# Side-chain replacements in a minibinder against an ACT domain protein

The target was an ACT domain-containing protein from Rhodospirillales, possibly represented here by a single domain.

Target sequence: MSLTPFRSAATEPQSSTACFSVHAVADAGVMPRVMEAFAKRGLVPTTWYSTVRNVQRDDLQIDIQVRDMHHDQREKLAAALRRIVGVEVVLTAEKDAVALSA

Starting binder sequence: EDEDEGEDDEDDDYIKTMLKIYKIFMDNHLKQYRQLMRRMKDSGETDEKEEQQLIDFRKEMKKFFKDFLEQRKSKQ

Predicted structure:
Amino acid sequence: MSLTPFRSAATEPQSSTACFSVHAVADAGVMPRVMEAFAKRGLVPTTWYSTVRNVQRDDLQIDIQVRDMHHDQREKLAAALRRIVGVEVVLTAEKDAVALSA
Amino acid sequence: EDEDEGEDDEDDDYIKTMLKIYKIFMDNHLKQYRQLMRRMKDSGETDEKEEQQLIDFRKEMKKFFKDFLEQRKSKQ
Repeated sequence: MSLTPFRSAATEPQSSTACFSVHAVADAGVMPRVMEAFAKRGLVPTTWYSTVRNVQRDDLQIDIQVRDMHHDQREKLAAALRRIVGVEVVLTAEKDAVALSA
Repeated sequence: EDEDEGEDDEDDDYIKTMLKIYKIFMDNHLKQYRQLMRRMKDSGETDEKEEQQLIDFRKEMKKFFKDFLEQRKSKQ
């Protein structure tokens, strides 16, 4: 139960870009719900790229970038995206590096 | 906060944000369509499945957005 020191050496740039990679079924209802998740938070993406990879798998991938997003907003948005019916995986990272699990 | 309350800019901001996202989506859709056309030209084959899916997404998004705007402007 040590109290955390106040002097943290972490320096955060003010202009950080959040990246989201949403992997979902290619259902017409998924795309608008993903859009609404950003709009409800007043977030305007700078990039929106969507690709359907395979009709047999109905695999929709949506890559989104948003400027000036705080890490807390990014985590909350990723959680909200994961709750959308049809969304299977949501990856998120800052622009400097794309964090991949596995 | 009856009539004396000014307009609610948050709802307008939400609608404006949805418009911006829609435009970005449509611009990206055009880029994807061009990439598909280039890939088919390069390979010499037509991928009607991918093209149809792009068309379908565009139609669904147009329909959704039209309905979205009507509901927000709806005075019944």

The target site combined a helix, running through M31, P32, M35, E36 and A39, with a strand spanning W48 to V52 and nearby loops. The 76-residue binder faced it with two helices. All structures were computer models, and every binding outcome was predicted from them rather than measured. Each trial was compared with the reference, the best design up to that point.

## Trial 1: M18K, I21F and F57Y

The M18K, I21F and F57Y variant was predicted to bind far worse. In the reference, binder M18 and I21 lay against target M35 and A39, while binder F57 met target A26, M31, V52 and L60. The variant could not be placed reliably. Added charge or bulk may have suited these largely nonpolar surfaces poorly, but no replacement could be blamed individually, and none was kept.

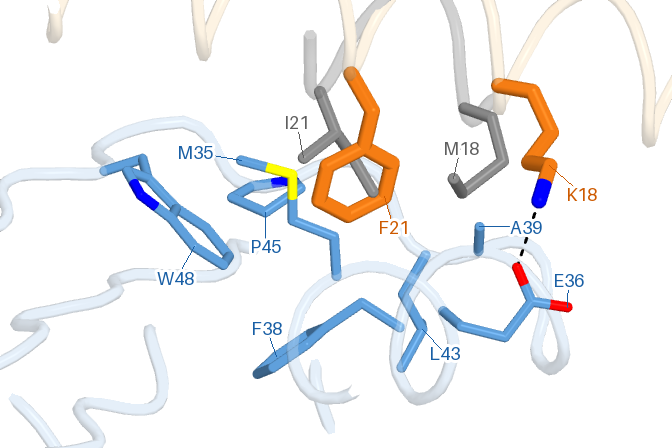
I21F and M18K near target M35, A39 and W48, with old side chains gray, new ones orange and target residues blue. Each close-up shows one of several predicted models, with close polar atoms joined by dashes; the text counts only contacts that most of the models share.

## Trial 2: F57I and E60T

The F57I and E60T changes hurt predicted binding severely and were discarded. Both lay in the binder's second helix, where F57 had covered the patch around target M31 and E60 had touched target A28. No dependable bound arrangement emerged, so loss of the aromatic ring remained only a plausible cause.

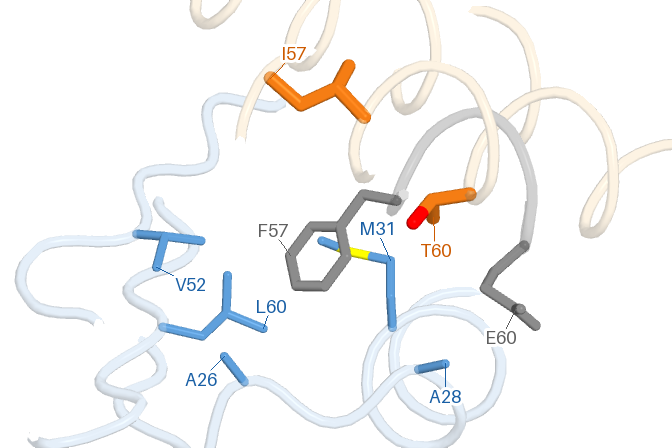
F57I and E60T, overlaid on the reference pose, near target A28, M31, V52 and L60.

## Trial 3: K49I

K49I registered as probably neutral for predicted affinity. The second-helix lysine had rested against target V55, which isoleucine only grazed, and binder N28 lost its hydrogen bond to the target S50 backbone. A nonpolar side chain offered no evident advantage here, and the reference stood.

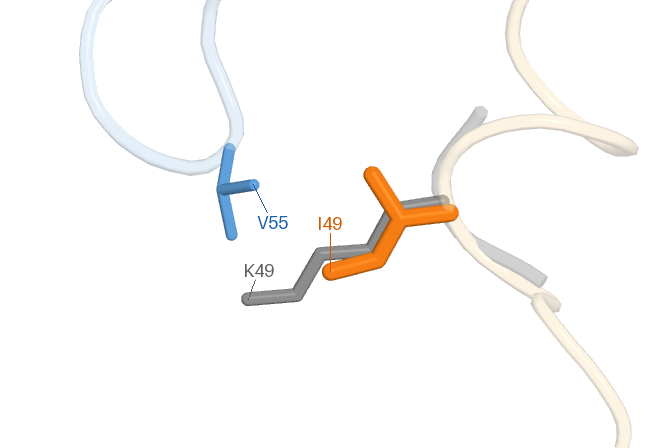
K49I beside target V55.

## Trial 4: E60Y and F64L

With E60Y and F64L, the design was expected to bind worse. On the second helix, E60 had contacted target A28, and F64 had contacted target P32 and E36. The variant's position was too uncertain for contacts to explain the loss, and the pair was dropped.

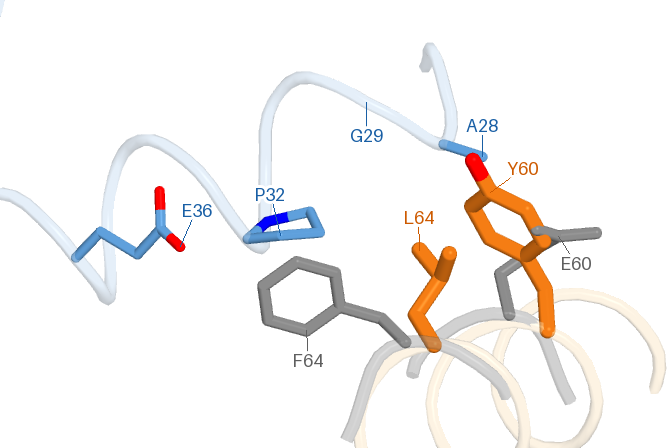
E60Y and F64L, overlaid on the reference pose, near target A28, P32 and E36.

## Trial 5: Q53K and M61S

The Q53K and M61S changes helped predicted binding. On the second helix, Q53 had packed against target V52, and M61 against target M31, P32 and M35. Their successors made only glancing contact, K53 around target V52 and S61 with target A28.

Elsewhere, binder Y14 reached target E36, binder I21 reached target F38, and binder F64 shifted from target P32 to A28. The smaller serine may have let the helices settle differently, although its effect was not isolated. Both replacements entered the reference.

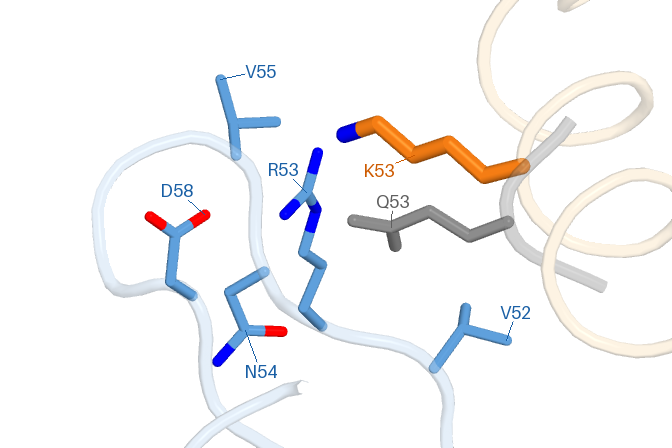
Q53K near target V52, R53 and N54.

## Trial 6: L36W

L36W signalled a loss of predicted affinity and was not retained. Neither side chain at this first-helix position touched the target consistently. However, binder F68 lost contact with target P32, and binder R72 lost its salt bridge to target E36. Despite gains elsewhere, the bulky tryptophan may have disturbed the interface indirectly.

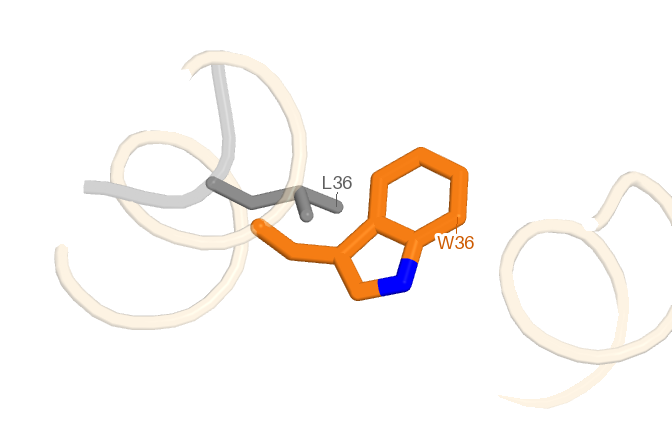
L36W, with no target residue close enough to be drawn.

## Trial 7: F64E

The F64E variant was predicted to bind better and became the reference. Like the phenylalanine before it, this second-helix glutamate lay against target A28 and G29. It also brought a negative charge near target D27, which would ordinarily be unfavorable. The contacts therefore did not explain the gain.

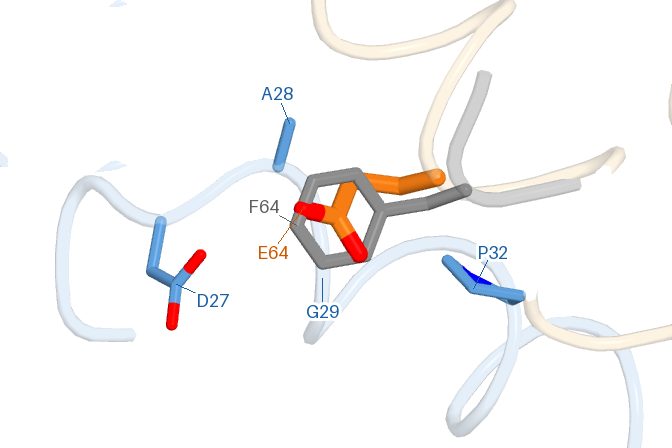
F64E near target D27, A28, G29 and P32.

## Trial 8: E3P, K20A and R72Y

Together, E3P, K20A and R72Y helped modelled binding, and all were carried forward. Binder position 3, in a loop, had no lasting target contact before or after. K20A reduced the first helix's contact with target V44 to a light touch, and R72Y removed the second helix's salt bridge to target E36. These losses gave no clear reason for the improvement, which belonged to the set as a whole.

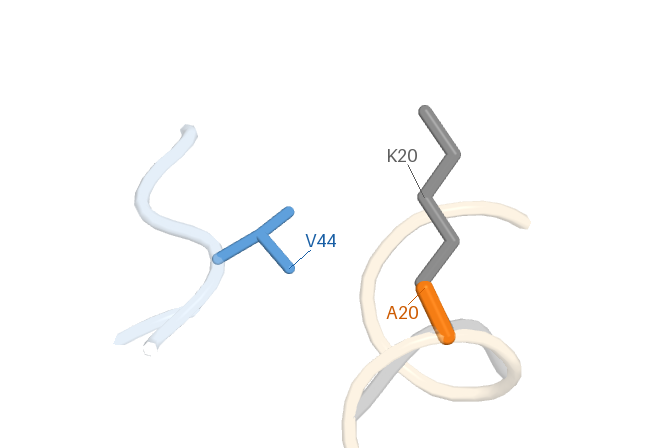
K20A beside target V44.

## Trial 9: F25V

F25V registered a gain in predicted affinity and was adopted. The first-helix phenylalanine had touched target M31, M35, W48 and S50, whereas valine retained only W48. Binder I24 lost some packing, but binder N28 and H29 gained hydrogen bonds to the target backbone at W48 and S50, respectively. A smaller side chain may have allowed the helix to align its polar groups with the target strand.

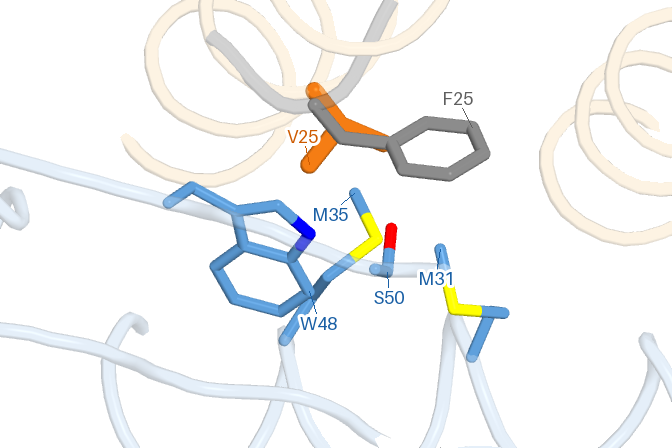
F25V near target M31, M35, W48 and S50.

## Trial 10: Q32T

The Q32T change hurt predicted binding greatly and was rejected. From the first helix, glutamine had packed against target Y49 and hydrogen-bonded to target T51 and the S50 backbone. Threonine made no persistent contact, and binder H29 also lost its backbone bond. Although polar, threonine was probably too short to reach the strand.

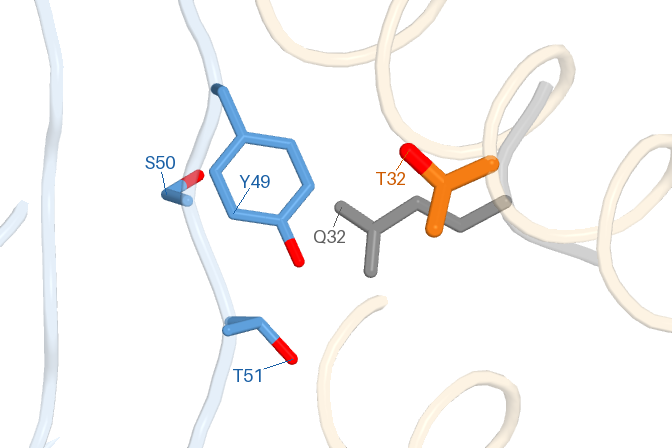
Q32T near target Y49, S50 and T51.

## Trial 11: I24L

The I24L variant was expected to bind about as well as the reference, which stayed in place. The first-helix isoleucine had brushed target V44, P45 and W48, while leucine settled against P45. Binder V25 and F57 gained contacts, but binder Y22 lost target M35. The position appeared to tolerate either branching pattern.

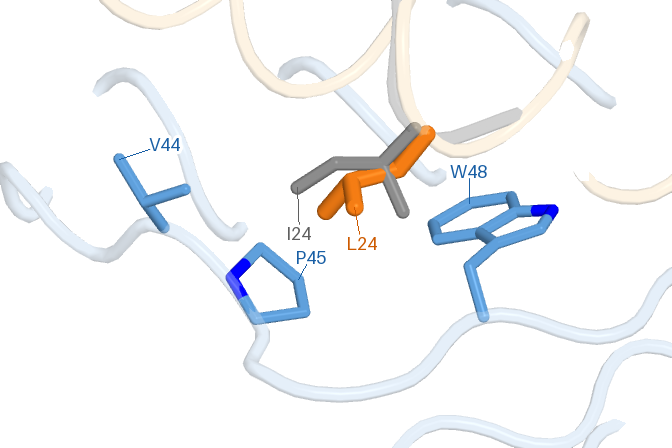
I24L near target V44, P45 and W48.

## Trial 12: N28A and Q32T

The N28A and Q32T changes hurt computed binding and were not kept. Alanine still touched target W48 but could not reproduce the asparagine's hydrogen bonds to the W48 and S50 backbone. Threonine merely skimmed target Y49. Loss of the first helix's polar attachment probably mattered, although the contacts did not show why the penalty was milder than for Q32T alone.

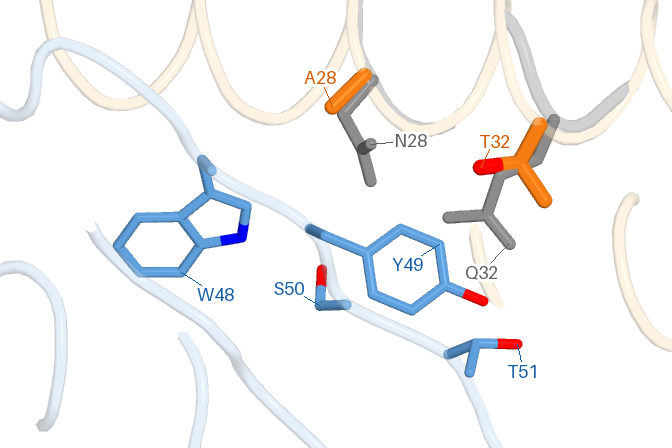
N28A and Q32T beside target W48, Y49, S50 and T51.

## Trial 13: N28A

N28A alone pointed to lower predicted affinity, leaving the reference unchanged. The bonds to the target W48 and S50 backbone again disappeared, as did the backbone bond made by binder H29, and alanine scarcely reached W48. This isolated replacement supported a role for the asparagine amide, which can both donate and accept hydrogen bonds.

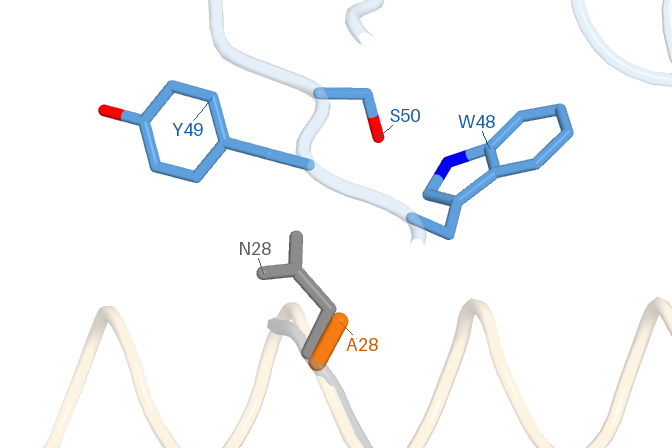
N28A beside target W48, Y49 and S50.

## Trial 14: A20S, F57L and E64T

The A20S, F57L and E64T variant was predicted to bind far worse and was discarded. Binder A20 had contacted target V44, F57 the target patch around M31, V52 and L60, and E64 target A28, G29 and P32. No trustworthy placement was found. Leucine may have covered the patch less well than phenylalanine, but the accompanying replacements prevented a firm attribution.

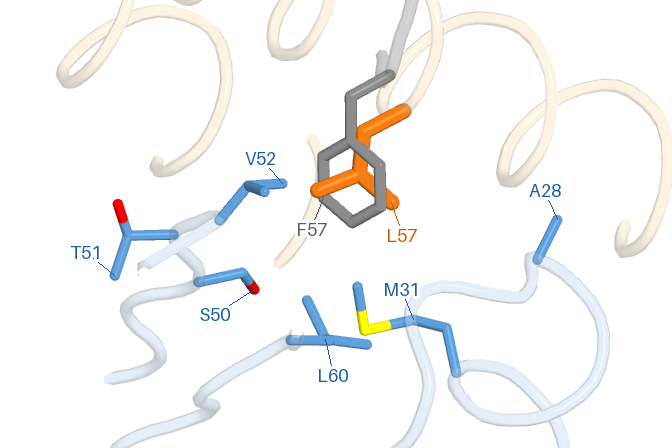
F57L near target A28, M31, V52 and L60.

## Trial 15: Y14I and R58F

The Y14I and R58F changes weakened predicted binding and were dropped. On the first helix, Y14 had hydrogen-bonded to target E36 and lain against E36, A39 and K40, whereas isoleucine kept only K40. On the second, R58 had made no stable contact, and phenylalanine hardly touched target S50. Losing the tyrosine's ring and hydroxyl was a plausible, unisolated cause.

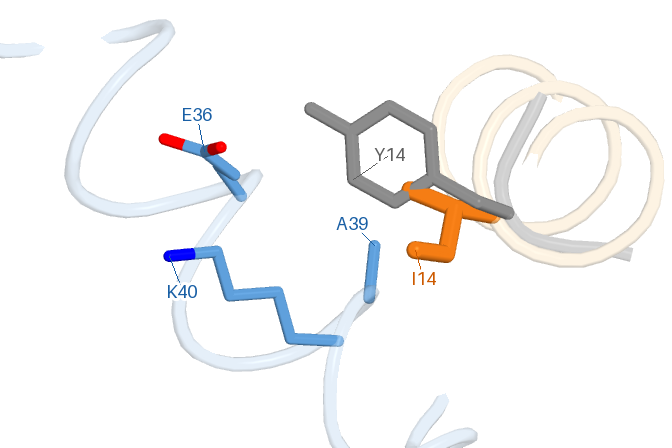
Y14I near target E36, A39 and K40.

## Trial 16: Y14V and E64M

Y14V with E64M signalled a large loss of predicted affinity, and neither was retained. Valine kept only target A39, giving up the tyrosine's hydrogen bond to target E36. Methionine preserved the glutamate's contacts with target A28 and P32 but not G29. Binder H29 also lost its backbone bond, so changes on either helix could have contributed.

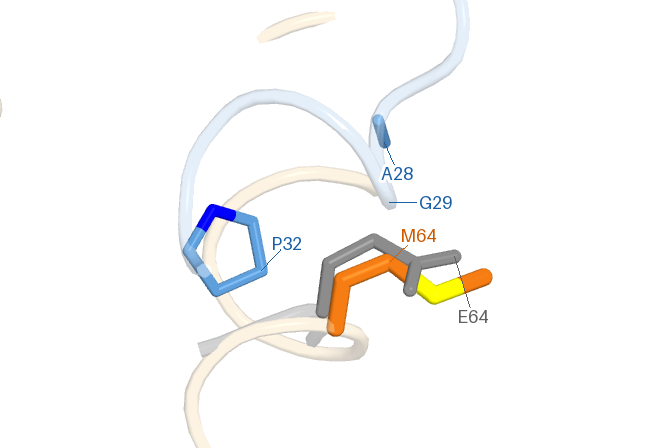
E64M near target A28, G29 and P32.

## Trial 17: M18L and Q52K

For the M18L and Q52K variant, modelled binding was about the same, and the reference stood. In the first helix, leucine preserved methionine's packing against target M35 and A39, though not E36. Binder position 52, in the second helix, had no regular target contact either way. Leucine apparently supplied enough nonpolar surface at position 18.

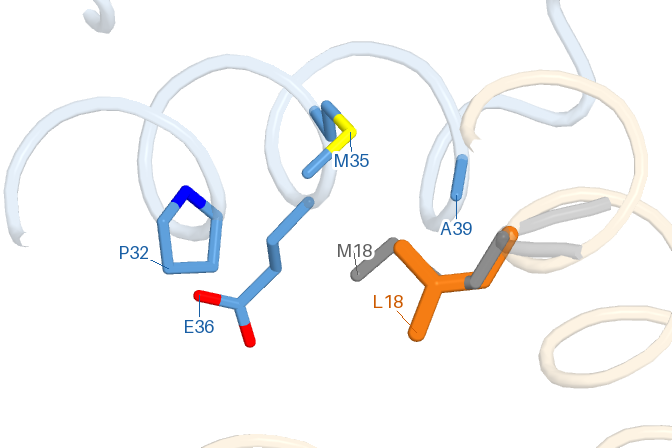
M18L near target M35, E36 and A39.

## Trial 18: F68L

The F68L change hurt predicted binding severely and was rejected. The second-helix phenylalanine had spanned target P32, R33 and E36, while leucine reached only E36. Binder H29 also lost its backbone bond. A broad aromatic face can pack well against proline and arginine, and leucine probably could not cover the same area.

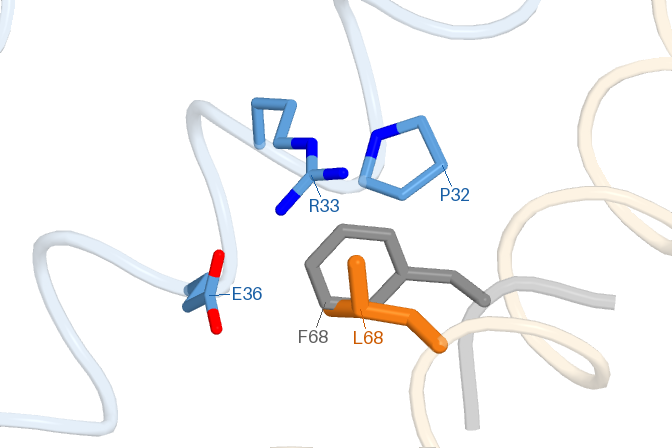
F68L near target P32, R33 and E36.

## The final design and the target's preferences

The best design was the reference established in trial 9, carrying E3P, K20A, F25V, Q53K, M61S, F64E and R72Y. It was predicted to bind far better than the start, and its interface was modelled with confidence.

Final binder sequence: EDPDEGEDDEDDDYIKTMLAIYKIVMDNHLKQYRQLMRRMKDSGETDEKEEQKLIDFRKESKKEFKDFLEQYKSKQ

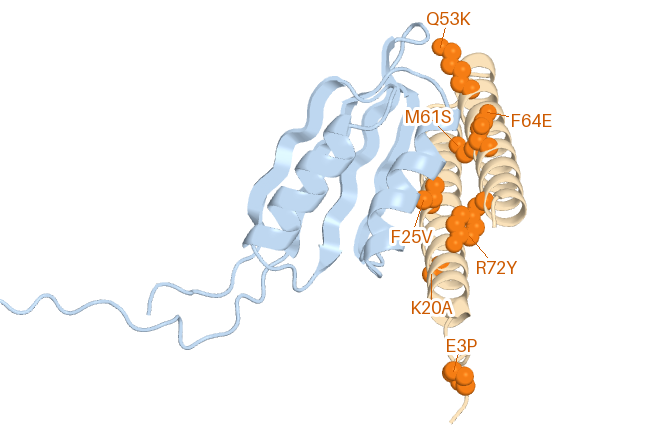
The final complex, with the target pale blue, the binder pale orange and side chains that differ from the start shown as orange spheres.

Along the target strand, the predictions favored hydrogen-bonding side chains of sufficient reach at binder N28, H29 and Q32, with valine rather than phenylalanine at nearby position 25. Against target M35 and A39, they favored nonpolar residues at binder positions 18 and 21. They also favored aromatic rings at binder F68 and, on evidence from combined replacements only, Y14 and F57. Glutamate was preferred to phenylalanine at binder position 64, for reasons that remained unclear.

The predictions argued against shortening binder N28 or Q32, exchanging the rings at 14, 57 and 68 for aliphatic groups, or placing tryptophan at 36. Overall, they favored a binder that covered the target's nonpolar surfaces while leaving its polar side chains able to reach the strand backbone.